Side-chain changes in a minibinder directed at a phage portal protein

Target, a phage portal protein sequence from an Oscillospiraceae bacterium: MKLGITEVKLFYSNWAVRELTELCGGLQNIGRLFNNENGESLDTTTVYMNVIKLVRILANANIIKENSEIALGMREGEKKELIDEETMSNILDMSKASDYLLECLDVMGLASKFEVPDGVKLESADIDLEEIEAEKNP

Starting minibinder, 73 residues: SVAFRLAILIFLIVNLYLARENKEESGLTEEEIDERLEDVAEELEELKKFVESEEEKEVYKKVEKFIKVMRSQ

A model of the two together, with the target as the first chain:
């Protein structure tokens, strides 16, 4: 599974669940990445850092999985170091933050709530434009 | 960007869905969830005039449908 500009694989493990719980209180509180306790939007800088933190958690969960497979003889190769927040902040292209969020949603098993077809993200597709067109072209 | 704002609305809607399923952990009442759904619907309506690409339009429609389903409960 790729994540935008680099070949970064994501995984939703029990380790990722624990890290997400520390970050925001768990999946049931994932909106805290974007809103404060009163439902008010967080500032843009904080929101971008929370996207970076979420992507980092899921990417490191995959690295931990692969390293464990190597340790058990199930996978060949050398163990990789985990990605720290500074490194993740430097390699992510934040112009693609929406794609990152939707991929995270899919990896965490939440994309099915939107009835999104498997393998389809925000790619182009024919849609019904009647209501949207009316609003844009008064 | 519009795509990023839509993705944020998706996460907020998913959060409200999960909060309704797990009220003890979220700390939100049905009334609070309904109020936040209204706020999300208002934000979505404000985004409507900025949606341009075919990708953005598809996502907008899906978000609108999801909000409608959640508010009908």
């Amino acid at each position: 599974m790729k994540l935008g500009i680099t070949e970064v694989k994501l995984f939703y493990s029990n380790w990722a669940v624990r890290e997400l719980t520390e970050l925001c209180g768990g999946l049931q509180n994932i909106g805290r990445l974007f809103n404060n306790e009163n439902g008010e939007s967080l500032d843009t800088t904080t929101v971008y850092m929370n996207v970076i933190k979420l992507v980092r958690i899921l990417a490191n969960a995959n690295i931990i999985k692969e390293n464990s497979e190597i340790a058990l003889g199930m996978r060949e190769g050398e163990k990789k170091e985990l990605i720290d927040e500074e490194t993740m902040s430097n390699i992510l292209d934040m112009s693609k933050a929406s794609d990152y969020l939707l991929e995270c949603l899919d990896v965490m098993g939440l994309a099915s709530k939107f009835e999104v077809p498997d393998g389809v993200k925000l790619e182009s597709a024919d849609i019904d434009l009647e209501e949207i067109e009316a609003e844009k072209n008064p | 960007s519009v795509a990023f704002r839509l993705a944020i609305l998706i996460f907020l809607i998913v959060n409200l869905y999960l909060a309704r399923e797990n009220k003890e952990e979220s700390g939100l009442t049905e009334e609070e969830i309904d109020e936040r759904l209204e706020d999300v619907a208002e934000e979505l309506e404000e985004l409507k005039k900025f949606v341009e690409s075919e990708e953005e339009k598809e996502v907008y429609k899906k978000v609108e449908k999801f909000i409608k389903v959640m508010r009908s409960q």

The site was largely helical. From the binder's first helix, Phe4, Ala7, Ile8 and Phe11 met a hydrophobic surface that included target Phe34, Val51, Leu101 and Leu105. Binder Asn15 and Leu18 lay along the more polar target stretch from Leu27 to Gly31, while the third helix reached target Lys113 and Phe114. All structures and binding changes described here were computed, not measured. Each candidate was compared with its parent, the best design up to that point.

1. With leucine in place of Arg36 and aspartate in place of Glu52, the predicted association with the target deteriorated. Arg36, in the second helix, had hydrogen-bonded to the backbone of target Glu37, which a leucine side chain cannot do, whereas loop residue Glu52 had no stable contact. Losing that bond was a plausible cause, although the candidate could not be placed reliably.

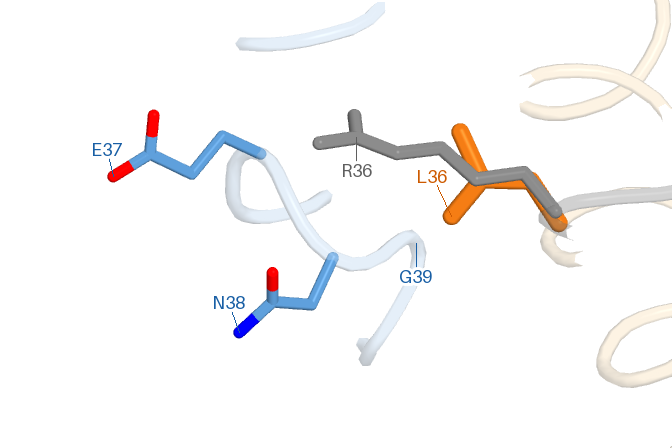
Leucine in place of binder Arg36 near target Glu37, Asn38 and Gly39, with the old side chain gray, the new one orange and target residues blue. Here and below, any dashes link polar atoms that lie close in one sampled model; a bond that most other predictions lack is treated as absent in the text.

2. Lysine in place of Ala3, with valine in place of both Glu54 and Glu55, was a loss for predicted binding. Ala3 had only grazed target Ser98, and the third-helix glutamates had no lasting partners on the target. No dependable pose emerged, and the old contacts did not explain the result, though valine's low helix propensity may have contributed.

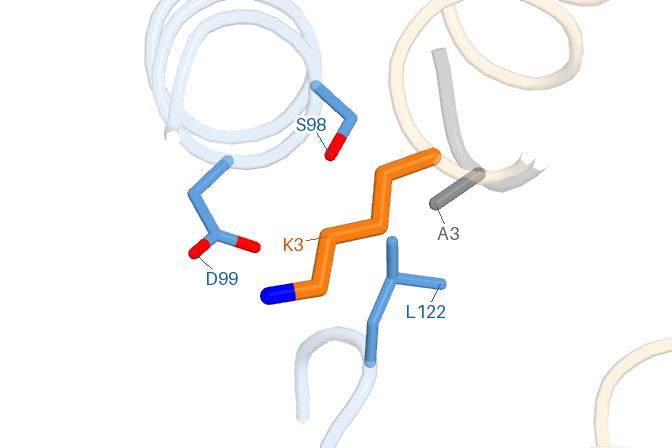
Lysine in place of binder Ala3, laid onto the parent's pose near target Ser98, Asp99 and Leu122.

3. The sequence containing asparagine in place of Glu25 was predicted to bind about as tightly as the parent, which was retained. This loop glutamate had touched and hydrogen-bonded to target Gln28, while the shorter asparagine made no persistent contact. The interaction therefore appeared dispensable.

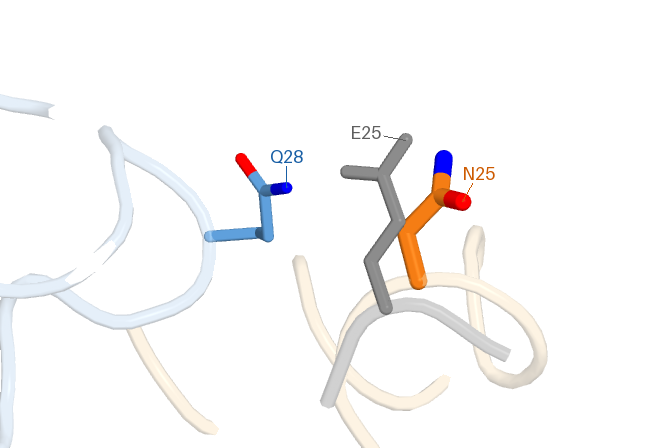
Asparagine in place of binder Glu25, with target Gln28.

4. With lysine in place of Glu42, the modelled association seemed to hold, and the parent stood. Neither side chain engaged the target from this second-helix position. Binder Lys48 gained a contact with target Ile132, without evident benefit.

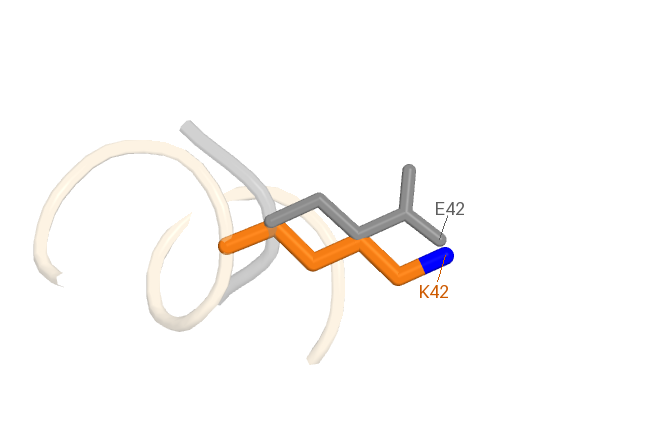
Lysine in place of binder Glu42, with no target residue close enough to be drawn.

5. Valine in place of Ala3, asparagine in place of Leu18 and glycine in place of Ser26 amounted to a predicted loss for binding. Leu18 had rested against target Leu27 and Gln28, while Ala3 and Ser26 merely brushed target Ser98 and Asn29, respectively. A smaller, polar residue at position 18 may have weakened the packing, but the pose was uncertain and no change was isolated.

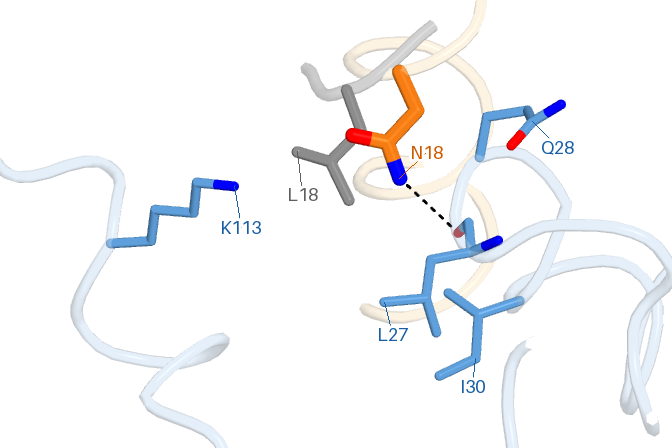
Asparagine in place of binder Leu18, with target Leu27, Gln28, Ile30 and Lys113.

6. The sequence containing lysine in place of Ala7 and leucine in place of Phe11 was predicted to bind more loosely. Ala7 had fitted against target Ser98, Leu101 and Leu102, and Phe11 among target Ile30, Phe34, Leu54, Leu101, Leu105 and Met108. A long, charged residue could have crowded the first site, and leucine could have underfilled the second. No trustworthy placement was available to check either idea.

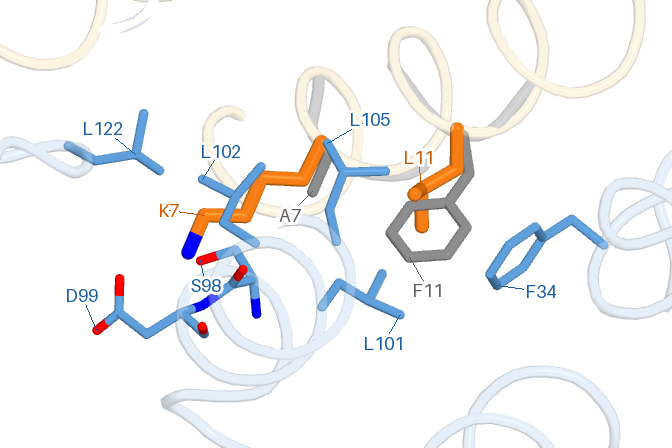
Lysine in place of binder Ala7 and leucine in place of Phe11, laid onto the parent's pose near target Phe34, Ser98, Leu101, Leu102 and Leu105.

7. With threonine in place of Tyr60, the computed association deteriorated and the binding arrangement became uncertain. Tyr60 had no stable target contact, so the interface offered no explanation. Exchanging a large aromatic residue for a small, branched one may have unsettled the binder's third helix.

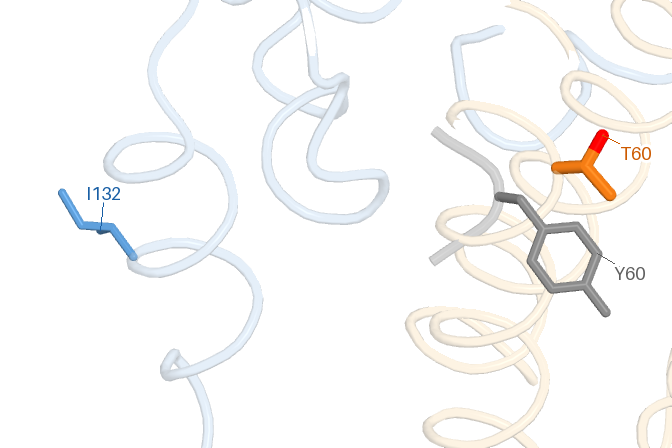
Threonine in place of binder Tyr60, with target Ile132.

8. Serine in place of Asn15, with lysine in place of both Glu25 and Glu55, was a predicted gain for binding, and this candidate became the parent. Asn15 had lain against target Asn29 and Gly31; in a shifted pose, the smaller serine hydrogen-bonded to the backbone of target Gln28 and Gly31 and touched Ile30. Lys55 formed a salt bridge with target Asp99, which glutamate could not offer, while Lys25 only skimmed target Gln28. Contact with target Phe114 also passed from binder Ile10 to Ile13 and Tyr17. The new polar interactions probably helped, but their shares could not be separated.

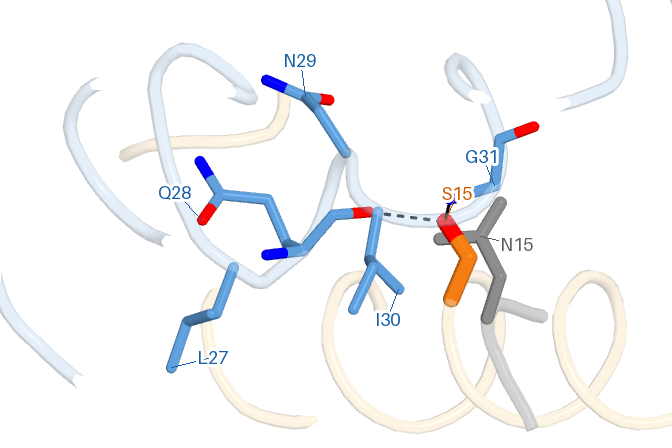
Serine in place of binder Asn15, beside the target stretch from Leu27 to Gly31.

9. The sequence containing alanine in place of Val14, leucine in place of Lys23 and aspartate in place of Phe50 was expected to bind more loosely. Val14 had touched target Leu110 and Phe114, but alanine reached only Leu110. Binder Ile13 and Tyr17 also lost target Phe114, although Ile10 regained it. Positions 23 and 50 engaged the target in neither design. Thinner hydrophobic packing or a less stable second helix could have been responsible.

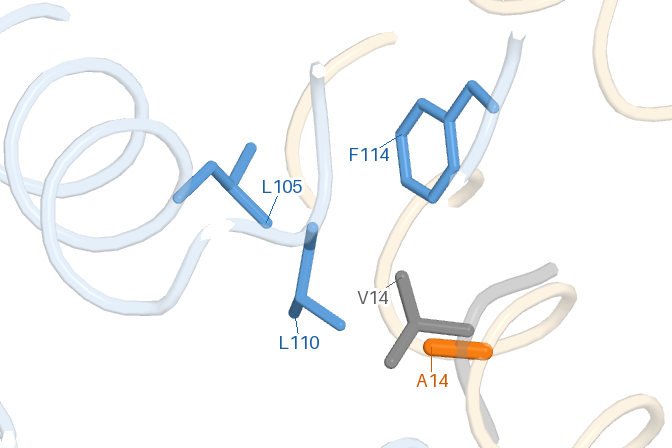
Alanine in place of binder Val14, with target Leu105, Leu110 and Phe114.

10. With lysine in place of both Glu42 and Glu45, the predicted association improved, and both changes were carried forward. Glu45 had sat near the like-charged target Glu135. Neither lysine made a lasting contact, and as the pose moved, binder Lys48 lost its salt bridge to target Glu131 and its packing against Ile132 and Glu135. Since Lys42 alone had been neutral in an earlier parent, relief of repulsion at position 45 was the likelier explanation.

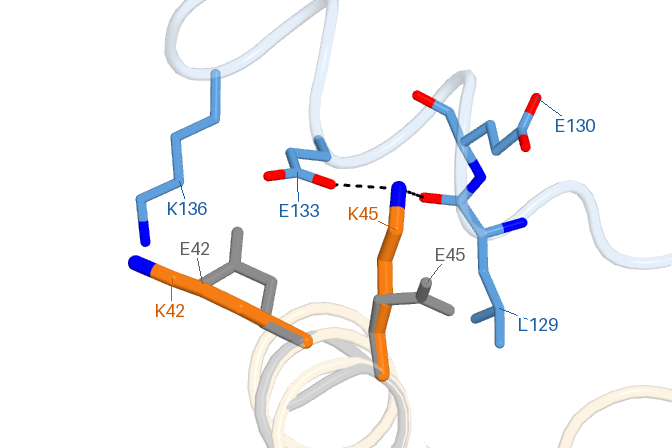
Lysine in place of binder Glu42 and Glu45, with the old binder laid onto the new pose near target Leu129, Glu130, Glu133 and Lys136.

11. Asparagine in place of Leu12, isoleucine in place of Ser15 and methionine in place of Ile67 were a large loss for predicted binding, and left no credible pose. Leu12 had covered target Gly31 and Asn35, while Ile67 had no regular target partner. Isoleucine is bulkier than serine and lacks its hydroxyl, so it probably suited the target backbone at Gln28 and Gly31 poorly, though the other changes may have shared the blame.

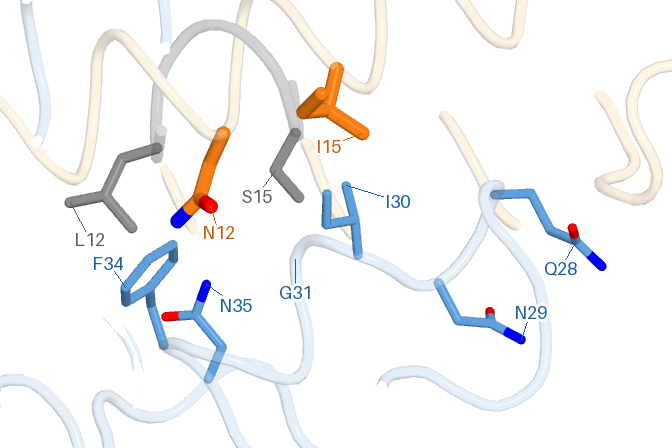
Isoleucine in place of binder Ser15 and asparagine in place of Leu12, with target Gln28 to Gly31, Phe34 and Asn35.

12. The sequence containing glutamate in place of Ala7, arginine in place of Lys68 and phenylalanine in place of Met70 was computed to bind more loosely. In an altered pose, Glu7 hydrogen-bonded to target Ser98 but brought a charge among target Leu101, Leu102 and Leu105. Arg68 kept the contact with target Leu122, whereas Phe70 lost methionine's contact with target Phe114. Partial burial of charge and lost packing may have outweighed the new hydrogen bonds, including those from binder Arg5 to target Asn35 and Gly39.

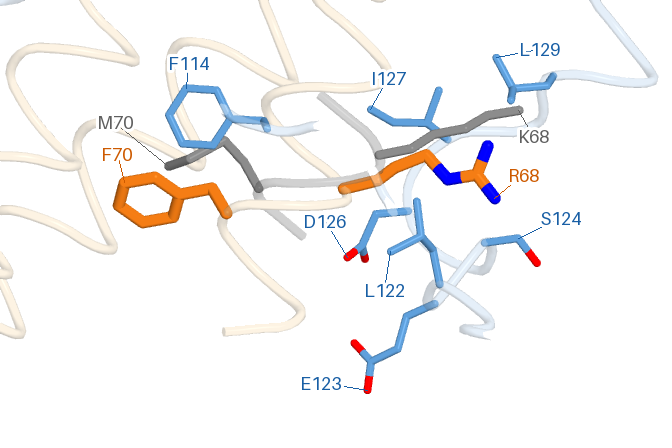
Arginine in place of binder Lys68 and phenylalanine in place of Met70, with target residues including Phe114, Leu122 and Asp126.

13. With glutamine in place of Ala19, the modelled association improved greatly, and the candidate became the parent. Alanine had scarcely reached target Gln28 from the first helix. Glutamine lay against that residue and hydrogen-bonded to its backbone and to target Asn29. Elsewhere, binder Arg36 gained contact with target Gly39, and Ala7 lost target Ser98. This change alone produced the gain, presumably because its longer side chain carried an amide to the polar target loop.

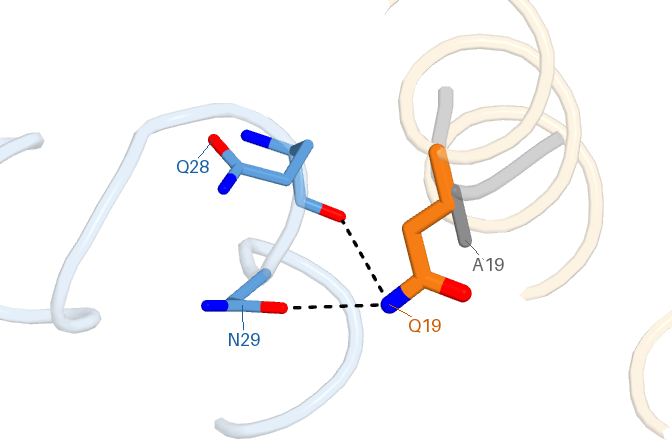
Glutamine in place of binder Ala19, with target Gln28 and Asn29.

14. Arginine in place of Tyr17 and alanine in place of Phe66 were a heavy loss for predicted binding. Arg17 preserved the contacts with target Lys113 and Phe114 and added a hydrogen bond to the Lys113 backbone. Ala66 still touched target Phe114 but no longer Ala111. The binder also shifted, with Leu12 leaving target Gly31 and Ser15 leaving target Ile30. Aromatic bulk at one or both changed positions seemed important for seating it.

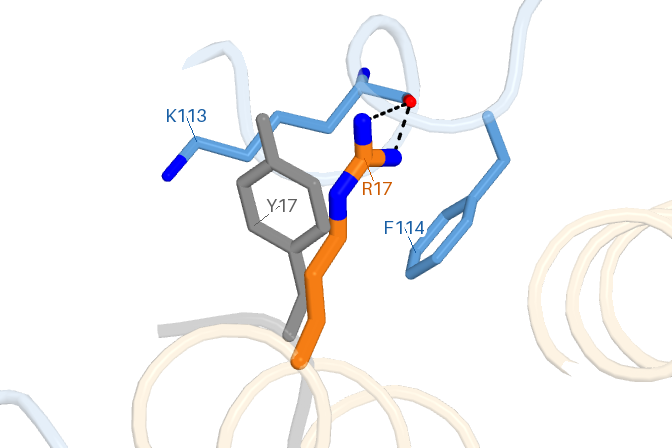
Arginine in place of binder Tyr17, with target Lys113 and Phe114.

15. The sequence containing tryptophan in place of Phe11, valine in place of Leu18 and phenylalanine in place of Leu44 bound with essentially unchanged predicted tightness and was not adopted. Tryptophan kept phenylalanine's partners, added target Cys104, Met108 and Leu110, and hydrogen-bonded to the backbone of target Leu101. However, the shorter Val18 lost target Leu27, and binder Gln19 lost its bond to target Asn29. Position 44 remained unengaged. The pocket apparently accepted a larger ring, although gains and losses may have cancelled.

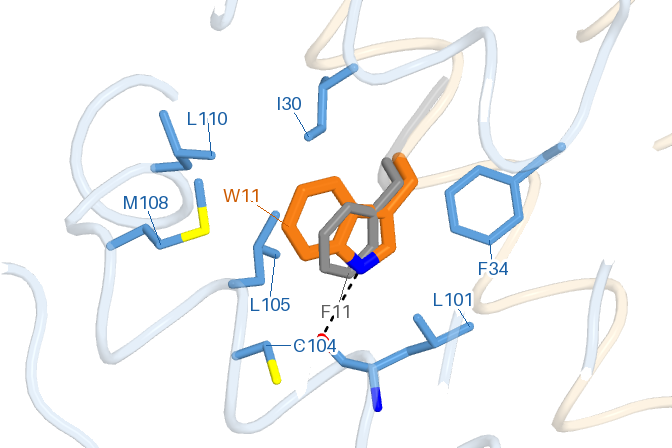
Tryptophan in place of binder Phe11, among target Ile30, Phe34, Leu101, Cys104, Leu105, Met108 and Leu110.

16. With phenylalanine in place of Leu12, asparagine in place of Gln19 and glutamate in place of Met70, the predicted association deteriorated sharply. Phe12 kept target Asn35 but exchanged Gly31 for Glu37, Asn38 and Gly39. Asn19 held target Gln28 but not Asn29, and Glu70 gave up target Phe114. In the displaced pose, binder Phe4 lost target Val51 and Ile13 lost target Phe114. New hydrogen bonds to target Asn35 and Gly39 seemingly could not repay the lost hydrophobic packing.

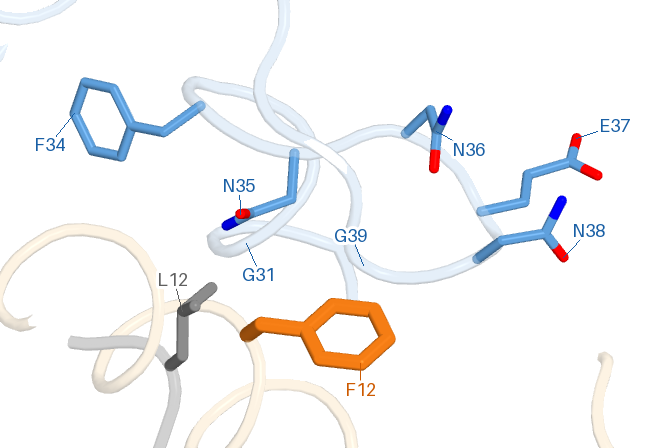
Phenylalanine in place of binder Leu12, with target Gly31 and Phe34 to Gly39.

17. Leucine in place of Lys25, histidine in place of Lys55 and leucine in place of Val69 were a loss for computed binding. Position 25 stayed at the margin of target Gln28. Histidine, shorter than lysine and usually uncharged, lost the salt bridge to target Asp99, and Leu69 lost valine's contact with target Phe114 as the pose changed. Either third-helix loss could have accounted for the result.

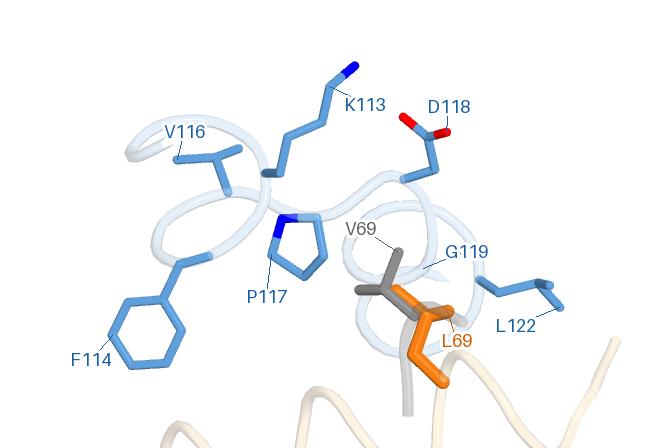
Leucine in place of binder Val69, with target residues including Lys113, Phe114, Val116 and Leu122.

18. The sequence containing asparagine in place of Gln19, isoleucine in place of Lys45 and arginine in place of Lys65 was predicted to bind about as tightly, so the parent remained. Asn19 again kept the packing and backbone bond at target Gln28 while losing Asn29. Ile45 newly touched target Ile132 and Glu133, and Arg65 kept target Val116 while trading Glu115 for a bond to the Phe114 backbone. Either the bond to target Asn29 mattered little or the new contacts made up for it.

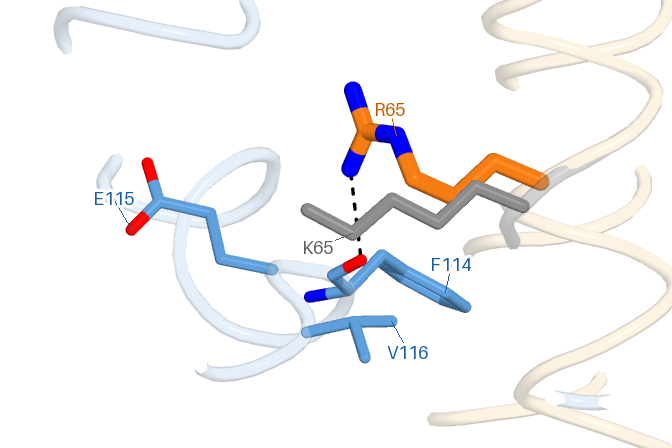
Arginine in place of binder Lys65, with target Phe114, Glu115 and Val116.

19. With proline in place of Asn22 and lysine in place of Leu44, the modelled association deteriorated. Proline lost a glancing contact with target Gln28, while Lys44 formed a salt bridge with target Asp128 where leucine had no partner. Binder Ile10 lost target Leu105, but Val14 gained it. These contacts did not explain the decline; proline may have strained the loop, or Leu44 may have supported the binder's fold.

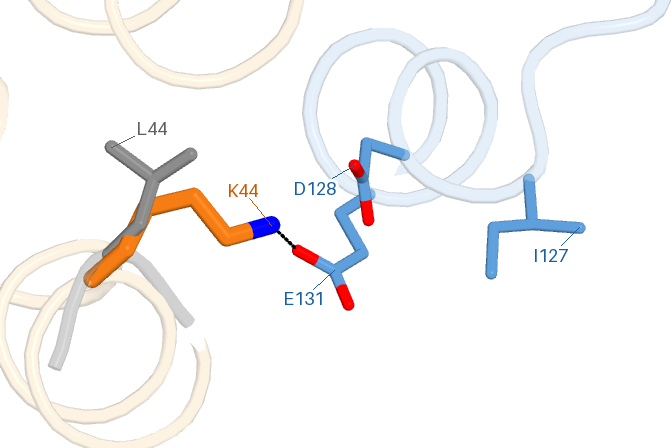
Lysine in place of binder Leu44, with target Ile127, Asp128 and Glu131.

Candidate 13 was the best design overall, with a confidently modelled interface and far better predicted binding than the start. It carried Ser15, Lys25 and Lys55 from candidate 8, Lys42 and Lys45 from candidate 10, and its own Gln19.

Final sequence: SVAFRLAILIFLIVSLYLQRENKEKSGLTEEEIDERLEDVAKELKELKKFVESEKEKEVYKKVEKFIKVMRSQ

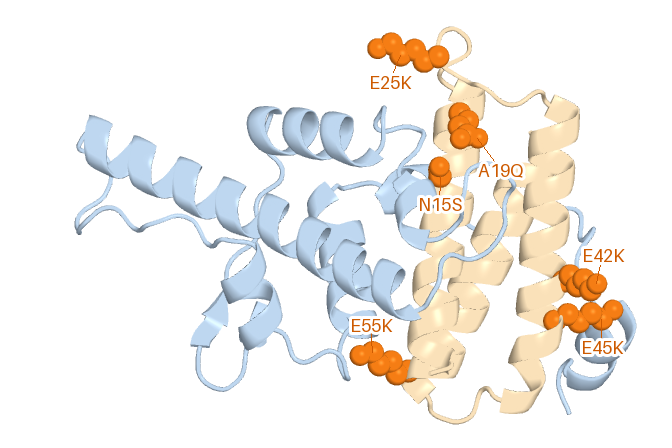
The whole final complex, with the target pale blue, the binder pale orange and the side chains that differ from the start as orange spheres.

Taken together, the predictions favored a hydrophobic first-helix face against target Phe34, Leu101, Leu105 and Leu110, with aromatic residues at binder positions 4 and 11, a small uncharged one at 7 and aliphatic ones at 8 and 14. Positions 4 and 8 were never varied, so their role rested on contacts alone. At target Gln28 to Gly31, the predictions favored side chains able to hydrogen-bond to backbone, namely serine at binder position 15 and, most clearly, an amide at 19, with leucines alongside at 12 and 18. Target Phe114 was best surrounded by binder Ile13, Tyr17, Phe66, Val69 and Met70. Lysine at binder position 55 complemented target Asp99, and position 45 appeared better without a negative charge.

The disfavored candidates included those that put charge at binder position 7 or bulk at 15, stripped packing from target Phe114, or put polar residues in place of binder Leu44, Phe50 or Tyr60, which may support the fold. Most of these changes came in combination, so their individual costs remained inferences.